Variants of a minibinder against a DUF4283 protein

Our target is a DUF4283 domain-containing protein from Juglandaceae, or possibly one domain of it: MAQVWRLEGWVRFKELGDHQFLIEFQFLIDKNKVLSGRPWFFDRKLLTVQEVDDSDVLNSIQFKFEPFWVQLHNLPLAAMSEELGIQFGATLGHIIKVDADSDGSAWGRCLRVRVAIDIHKPLLRGRWLNFNGHHYWISFKY

We start from this minibinder: QRRILARALPPDSPFQRNLDAYSPESEARAKERSRAIAEESAKKGPIGIVPVPDSLGVIDEDQ

Predicted complex (target, then binder):
């Protein structure tokens, strides 16, 4: 894992059992690089990552959410908006942001939404949208 | 602070299995399970995301 992160300084790992590791970075920029680059995978398994501080009790930390980029496919062009991105993302978890232009419009083959996904729920692959008297299957790509 | 806590999901976690299980066929089955609700909602309905139970929208590769 450390070589995938391409860090500026040293990193130390402490195995805690139950597939958990406490990781310490020499530099704050390296920690922030790892946090901003989530999700990370090792051997095709999701590696969930949380920031901890001096006030935390490690045994009380729960891994409930992990941030993902979610692509929303098959949206009608009139529905390609920050507003609908927020609505769809809210069905998956906590919205972080929608990849939209400065005016809130999104142009492309899909709409991208950054969402903190609840990893204890089933992963949804799509939902139906009713729009202007039609129904569309919106496919979610992760 | 310069620390993080990390955990690898076990391969038998439902979420990890859902991540691993995607296929166009499994998505098509989830789509079809929820289609009748979408069609009924469209006939009566407001504009918006169709409210379906999560169990109908989940890929069935884990079942």
């Amino acid at each position: 894992m450390a070589q995938v992160w391409r860090l500026e300084g040293w990193v130390r790992f402490k195995e805690l059992g139950d597939h958990q590791f406490l990781i310490e970075f020499q530099f704050l920029i390296d920690k922030n690089k790892v946090l901003s680059g989530r999700p990370w995978f090792f051997d095709r398994k999701l590696l969930t990552v949380q920031e901890v501080d001096d006030s935390d009790v490690l045994n009380s930390i729960q891994f409930k959410f992990e941030p993902f980029w979610v692509q929303l496919h098959n949206l009608p062009l009139a529905a390609m908006s920050e507003e609908l991105g927020i609505q769809f993302g809210a069905t998956l978890g906590h919205i972080i942001k929608v990849d939209a232009d400065s005016d809130g419009s999104a142009w492309g083959r899909c709409l991208r939404v950054r969402v903190a996904i609840d990893i204890h729920k089933p992963l949804l692959r799509g939902r139906w949208l009713n729009f202007n008297g039609h129904h569309y299957w919106i496919s979610f790509k992760y | 602070q310069r620390r993080i806590l990390a955990r690898a999901l076990p391969p038998d976690s439902p979420f990890q299995r859902n991540l691993d299980a995607y296929s166009p066929e499994s998505e098509a089955r989830a789509k079809e399970r929820s289609r009748a609700i979408a069609e009924e909602s469209a006939k009566k309905g407001p504009i918006g995301i169709v409210p379906v139970p999560d169990s109908l929208g989940v890929i069935d590769e884990d079942q």

Nothing here has been measured, and every structure and effect on binding is a computed prediction.

The first trial makes the change E27D in the binder's second helix. E27 lies against target W137, hydrogen bonds to W137 and S139, and forms a salt bridge with K141. Once E27D is adopted, the binder is predicted to bind more loosely. Aspartate keeps the hydrogen bonds but loses the packing and the salt bridge, probably because it is too short. The starting design remains the template, our best design so far.

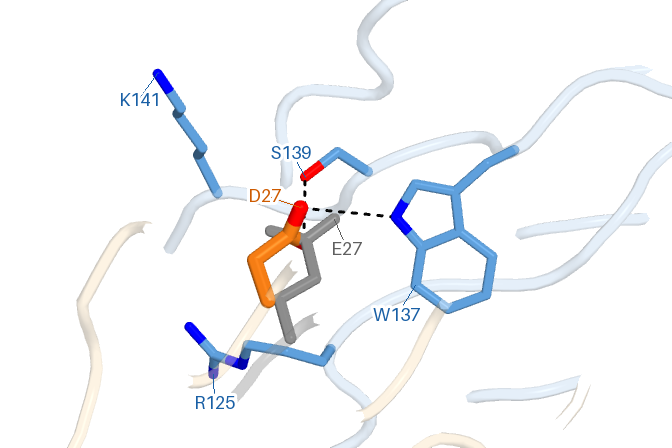
E27D near target R125, W137, S139 and K141, with the old side chain gray, the new one orange and target residues blue. Dashes in these pictures mark polar contacts in a single prediction; the text goes by what most predictions agree on, which may be fewer bonds.

Further along that helix we try K31I. Binder K31 rests on target W128 and W137, with a backbone hydrogen bond to W128. This variant is predicted to leave the binder about as able to bind. Isoleucine loses the hydrogen bond but touches both rings, so a hydrocarbon surface may be what matters here. The template keeps lysine.

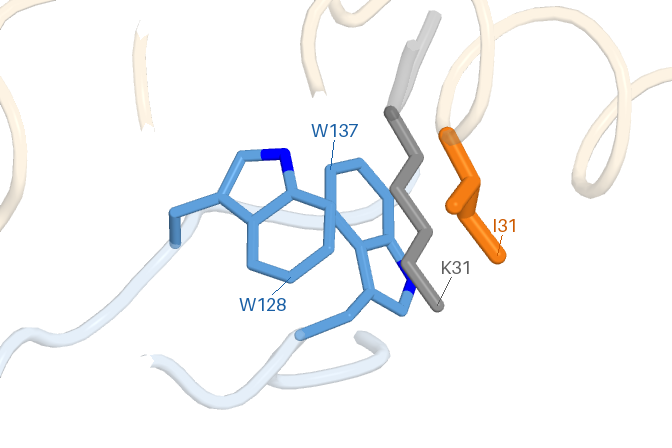
K31I beside target W128 and W137.

Now we pair K31R, at those same tryptophans, with G48S, at a loop glycine whose backbone bonds to that of target N130. For this variant, the modelled interface binds much as before. Arginine preserves the lysine's contacts, while serine keeps the backbone pairing and adds a hydrogen bond to N130. An extra polar bond may do little more than replace one to water. Neither change is kept.

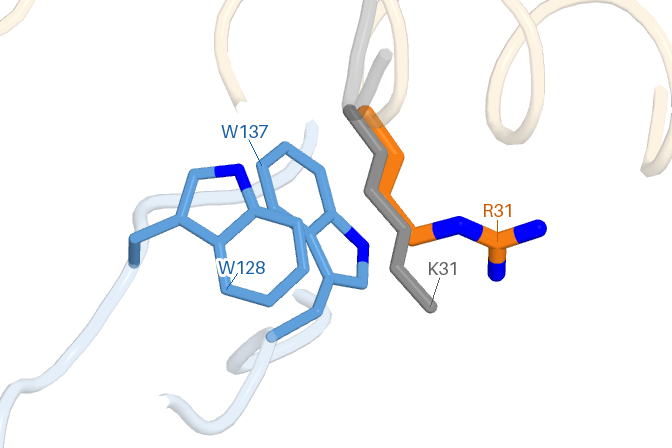
K31R beside target W128 and W137.

Let's move to the first helix for L19P, where the leucine touches target L123. Carrying L19P, the binder is expected to attach less firmly. Proline touches target F41 as well as L123, but binder Q16 loses its hydrogen bonds to the backbone of target R44 and L46, and binder N18 loses its bond to L123. Proline lacks an amide hydrogen and probably distorts the helix. Leucine stays.

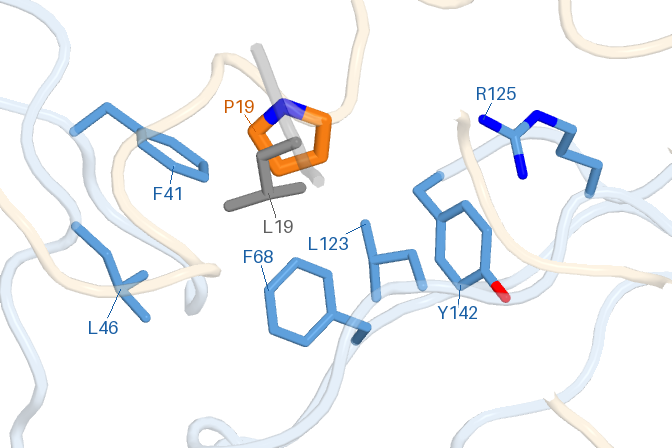
L19P among target F41, L46, F68 and L123.

In the same helix comes F15M. The phenylalanine sits in a hydrophobic pocket formed by target L46, F68, I117, I119 and L123. With F15M in place, the binder is predicted to bind more tightly. Methionine retains only F68, I119 and L123, but binder L9 now reaches target I119, and binder P14 meets target H120 and K121. A flexible side chain may let its neighbours settle closer. This becomes the template.

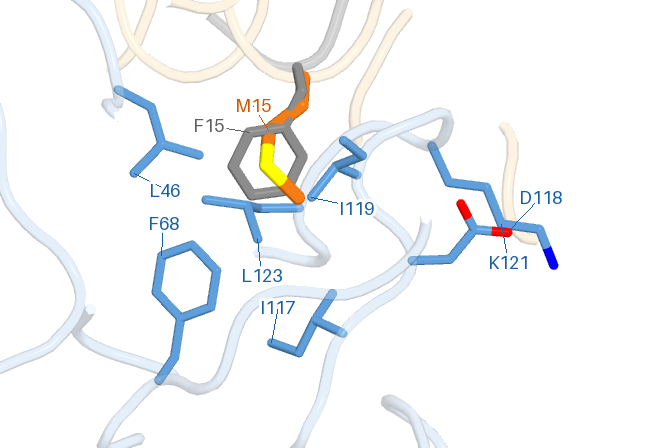
F15M among target L46, F68, I117, I119 and L123.

What about M15S, replacing the methionine that touches target F68, I119 and L123? We expect this variant to leave the binder less able to bind. Serine touches I119 and hydrogen bonds to its backbone, but no longer reaches F68 or L123. The new bond presumably cannot pay for an underfilled hydrophobic pocket. We keep methionine.

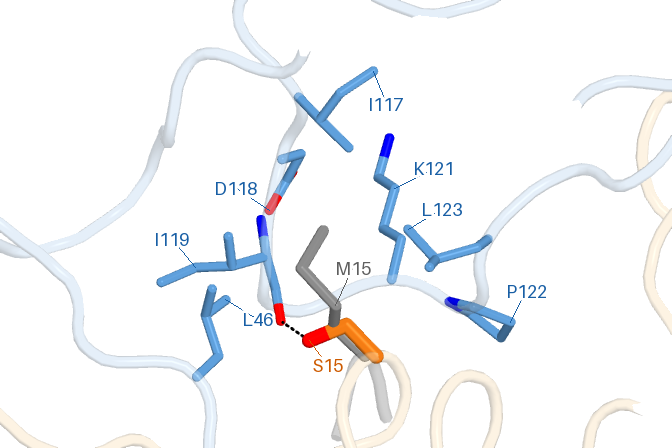
M15S near target L46, I117, I119 and L123.

Next we combine M15W, in that same pocket, with V52D, at a loop valine that makes a backbone hydrogen bond to target R127. For this variant, the computed interface binds far worse. Tryptophan touches what phenylalanine did, and the contacts gained by binder L9 and P14 disappear. D52 lies against R127 without the hydrogen bond. The bulky ring may prop the helix away, but we cannot divide the blame between the changes. Both are dropped.

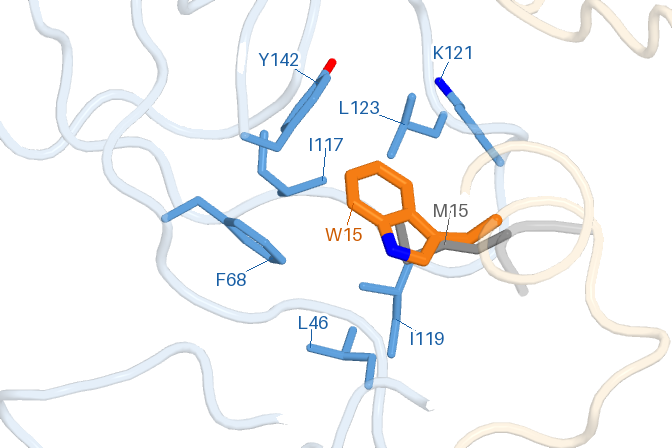
M15W among target L46, F68, I117, I119 and L123.

Just past the binder's strand we try L9Y. The leucine pairs its backbone with target L46 and nestles against L46, T48 and I119. Carrying L9Y, the binder is predicted to attach less firmly. Tyrosine holds the backbone pairing and still meets I119, but loses the packing with L46 and T48. Its flat ring probably fits less snugly than the branched leucine, which we retain.

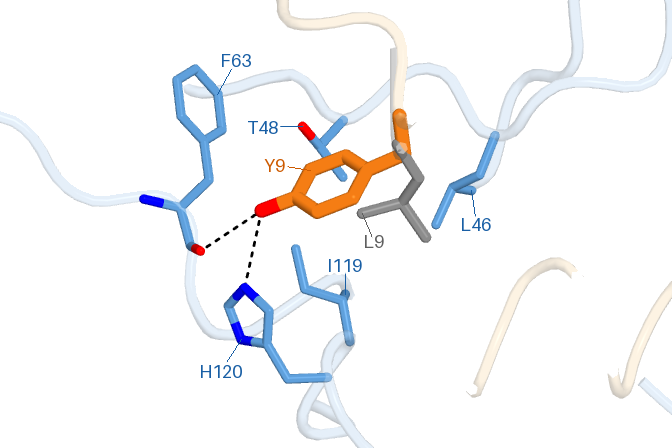
L9Y near target L46, T48 and I119.

The next trial joins N18S with G57L. In the first helix, N18 touches target P122 and L123 and hydrogen bonds to L123 and R125, while loop residue G57 only grazes L123. Once this pair is adopted, the binder is modelled as binding more tightly. Serine keeps most of those contacts, giving up a side-chain bond to R125. L57 pairs its backbone with target R125 and lies against R127 and W137. That anchoring of the loop is a plausible reason, although neither change is tested alone. Both enter the template.

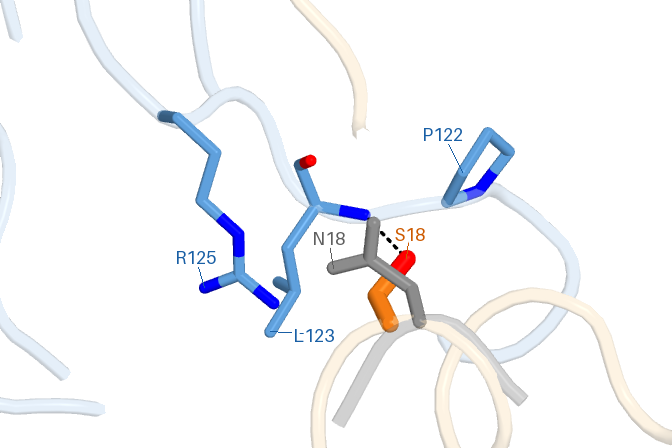
N18S beside target P122, L123 and R125.

Back in the second helix, A30F replaces an alanine that just brushes target W137. This variant is predicted to leave the binder less able to bind. The ring reaches target L124 and W137, and some contacts form elsewhere, but binder S18, A38 and V50 lose their packing with target L123, H135 and L129, respectively. The added bulk may shift the surrounding interface. Alanine stays.

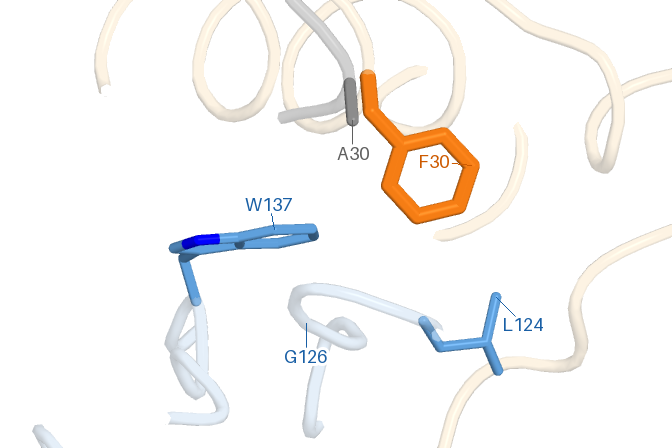
A30F near target L124, G126 and W137.

Now consider D54Y, at a loop aspartate that touches target L124 and forms a salt bridge with R127. For this variant, the interface is expected to bind about the same. Tyrosine gives up the salt bridge, lies against target P122 and L124, and hydrogen bonds to the P122 backbone. The gains and losses seem to cancel, and the template is unchanged.

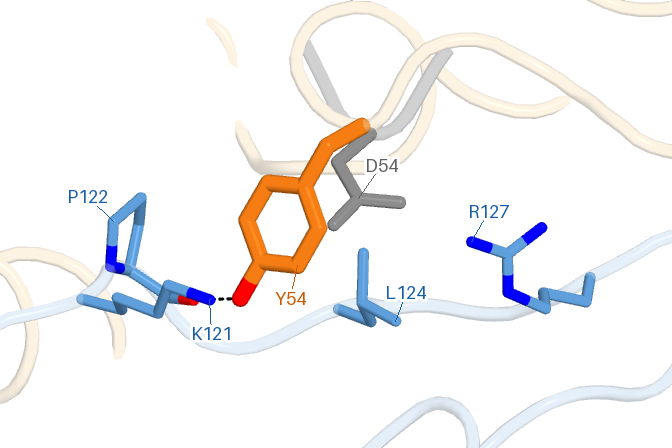
D54Y near target K121, P122, L124 and R127.

We then take R7M together with L57Y. In the strand, R7 touches target Q20 and F63 and makes backbone hydrogen bonds with T48. L57 pairs with target R125 and rests on R127 and W137. Carrying both changes, the binder is predicted to attach less firmly. Methionine adds contact with target H19 and keeps the backbone pairing, but loses a further bond to T48. Tyrosine keeps the leucine's partners and adds target L124, G126 and W128. These contacts don't clearly explain the result, and neither change is kept.

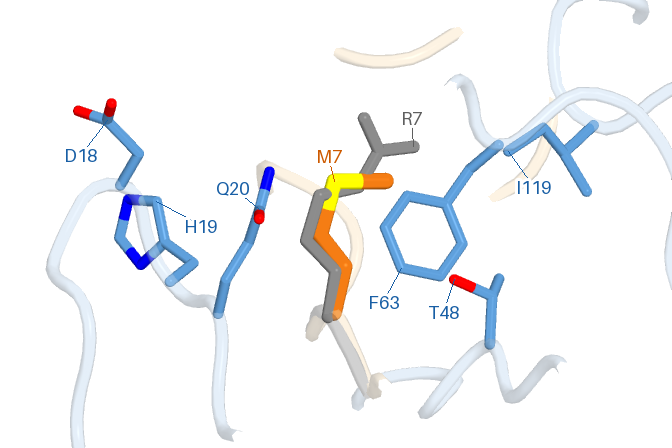
R7M near target H19, Q20, T48 and F63.

In the loop after the second helix we try P46K, where proline makes a backbone hydrogen bond to target N130. Once P46K is adopted, the binder is expected to bind more tightly. Lysine makes the same bond and nothing new, while binder I47 loses touch with target F131, and binder I49 with target R127. So the contacts offer no explanation, though removing the rigid proline might relax the loop. This becomes the template.

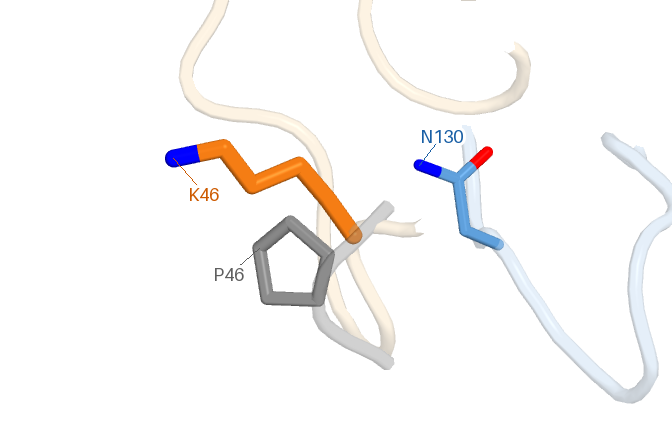
P46K beside target N130.

Returning to the strand, we make A6G. The alanine pairs its backbone with target F21 and touches L47. This variant is predicted to leave the binder roughly as able to bind. Glycine loses the L47 contact but keeps the pairing, suggesting that the backbone does most of the work here. The template retains alanine.

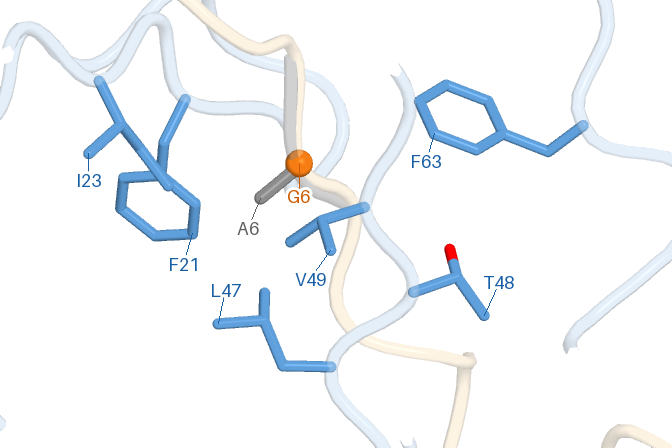
A6G near target F21, I23, L47 and V49.

Next is S41Q, at a serine in the second helix that hydrogen bonds to target N130. For this variant, the modelled interface binds much the same. Glutamine only skims N130, and binder K46 also loses its bond there, while binder V50 gains a backbone bond to target R127. The serine's bond seems dispensable, or its loss is offset. We stay with the template.

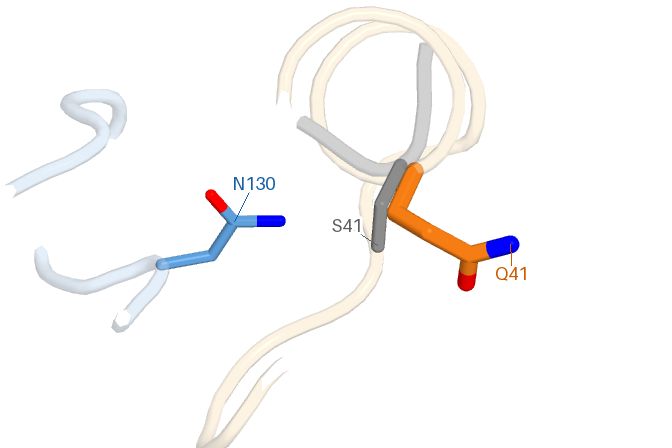
S41Q beside target N130.

Now we combine R7L with S41Q, replacing the arginine at target Q20, T48 and F63 and the serine bonded to target N130. Carrying this pair, the binder is expected to attach about as firmly. Leucine keeps the backbone pairing with T48, loses the additional bond there, and lies against target H19, Q20, T48 and F63. Glutamine again hardly reaches N130. Since S41Q alone makes little difference, position 7 probably doesn't need its charge. Neither change is carried forward.

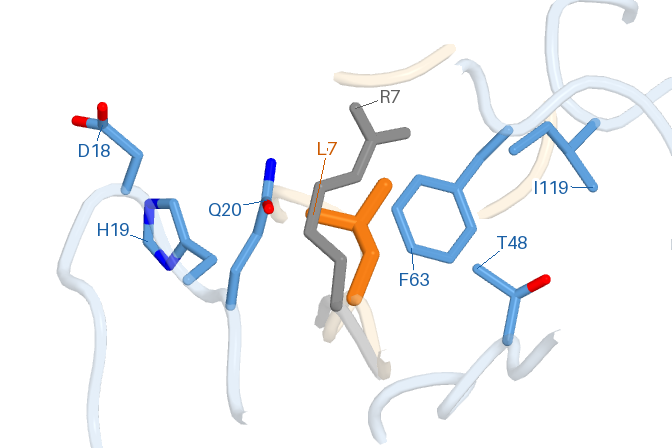
R7L near target H19, Q20, T48 and F63.

The best design overall carries F15M, N18S, G57L and P46K. It is predicted to bind far better than the start, with a confidently modelled interface, and this is its sequence: QRRILARALPPDSPMQRSLDAYSPESEARAKERSRAIAEESAKKGKIGIVPVPDSLLVIDEDQ

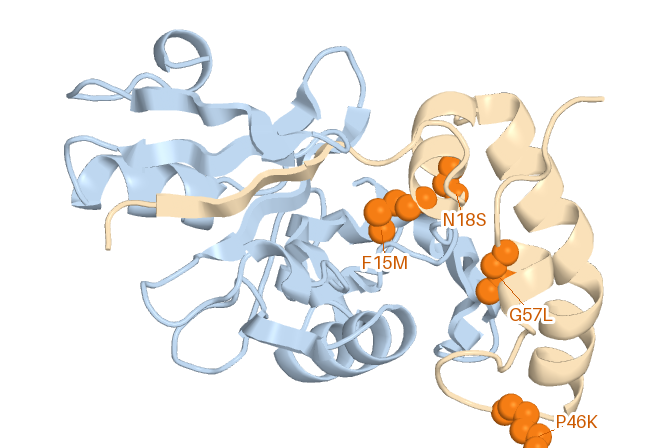
The final complex, with the target pale blue, the binder pale orange and side chains that differ from the start as orange spheres.

So what does this target want? The predictions favor a binder strand, around positions 3 to 8, that pairs its backbone with the target strands containing F21 and T48, followed by leucine at position 9. At binder position 15 they favor a flexible hydrophobic side chain, methionine, facing target F68, I119 and L123. At position 27 they favor glutamate, long enough to reach target K141, and at position 31 a side chain that can cover target W128 and W137.

They also favor lysine over proline at binder position 46, and serine at 18 together with leucine at 57, beside the target stretch from P122 to R127. Positions 6, 7, 41 and 54 appear to allow some latitude. They advise against proline at 19, serine at 15, aspartate at 27, the aromatic rings tried at 9 and 30, and the pairs M15W with V52D and R7M with L57Y. In these predictions, touching more of the target is no guarantee of tighter binding, so judge each side chain also by what happens to its neighbours.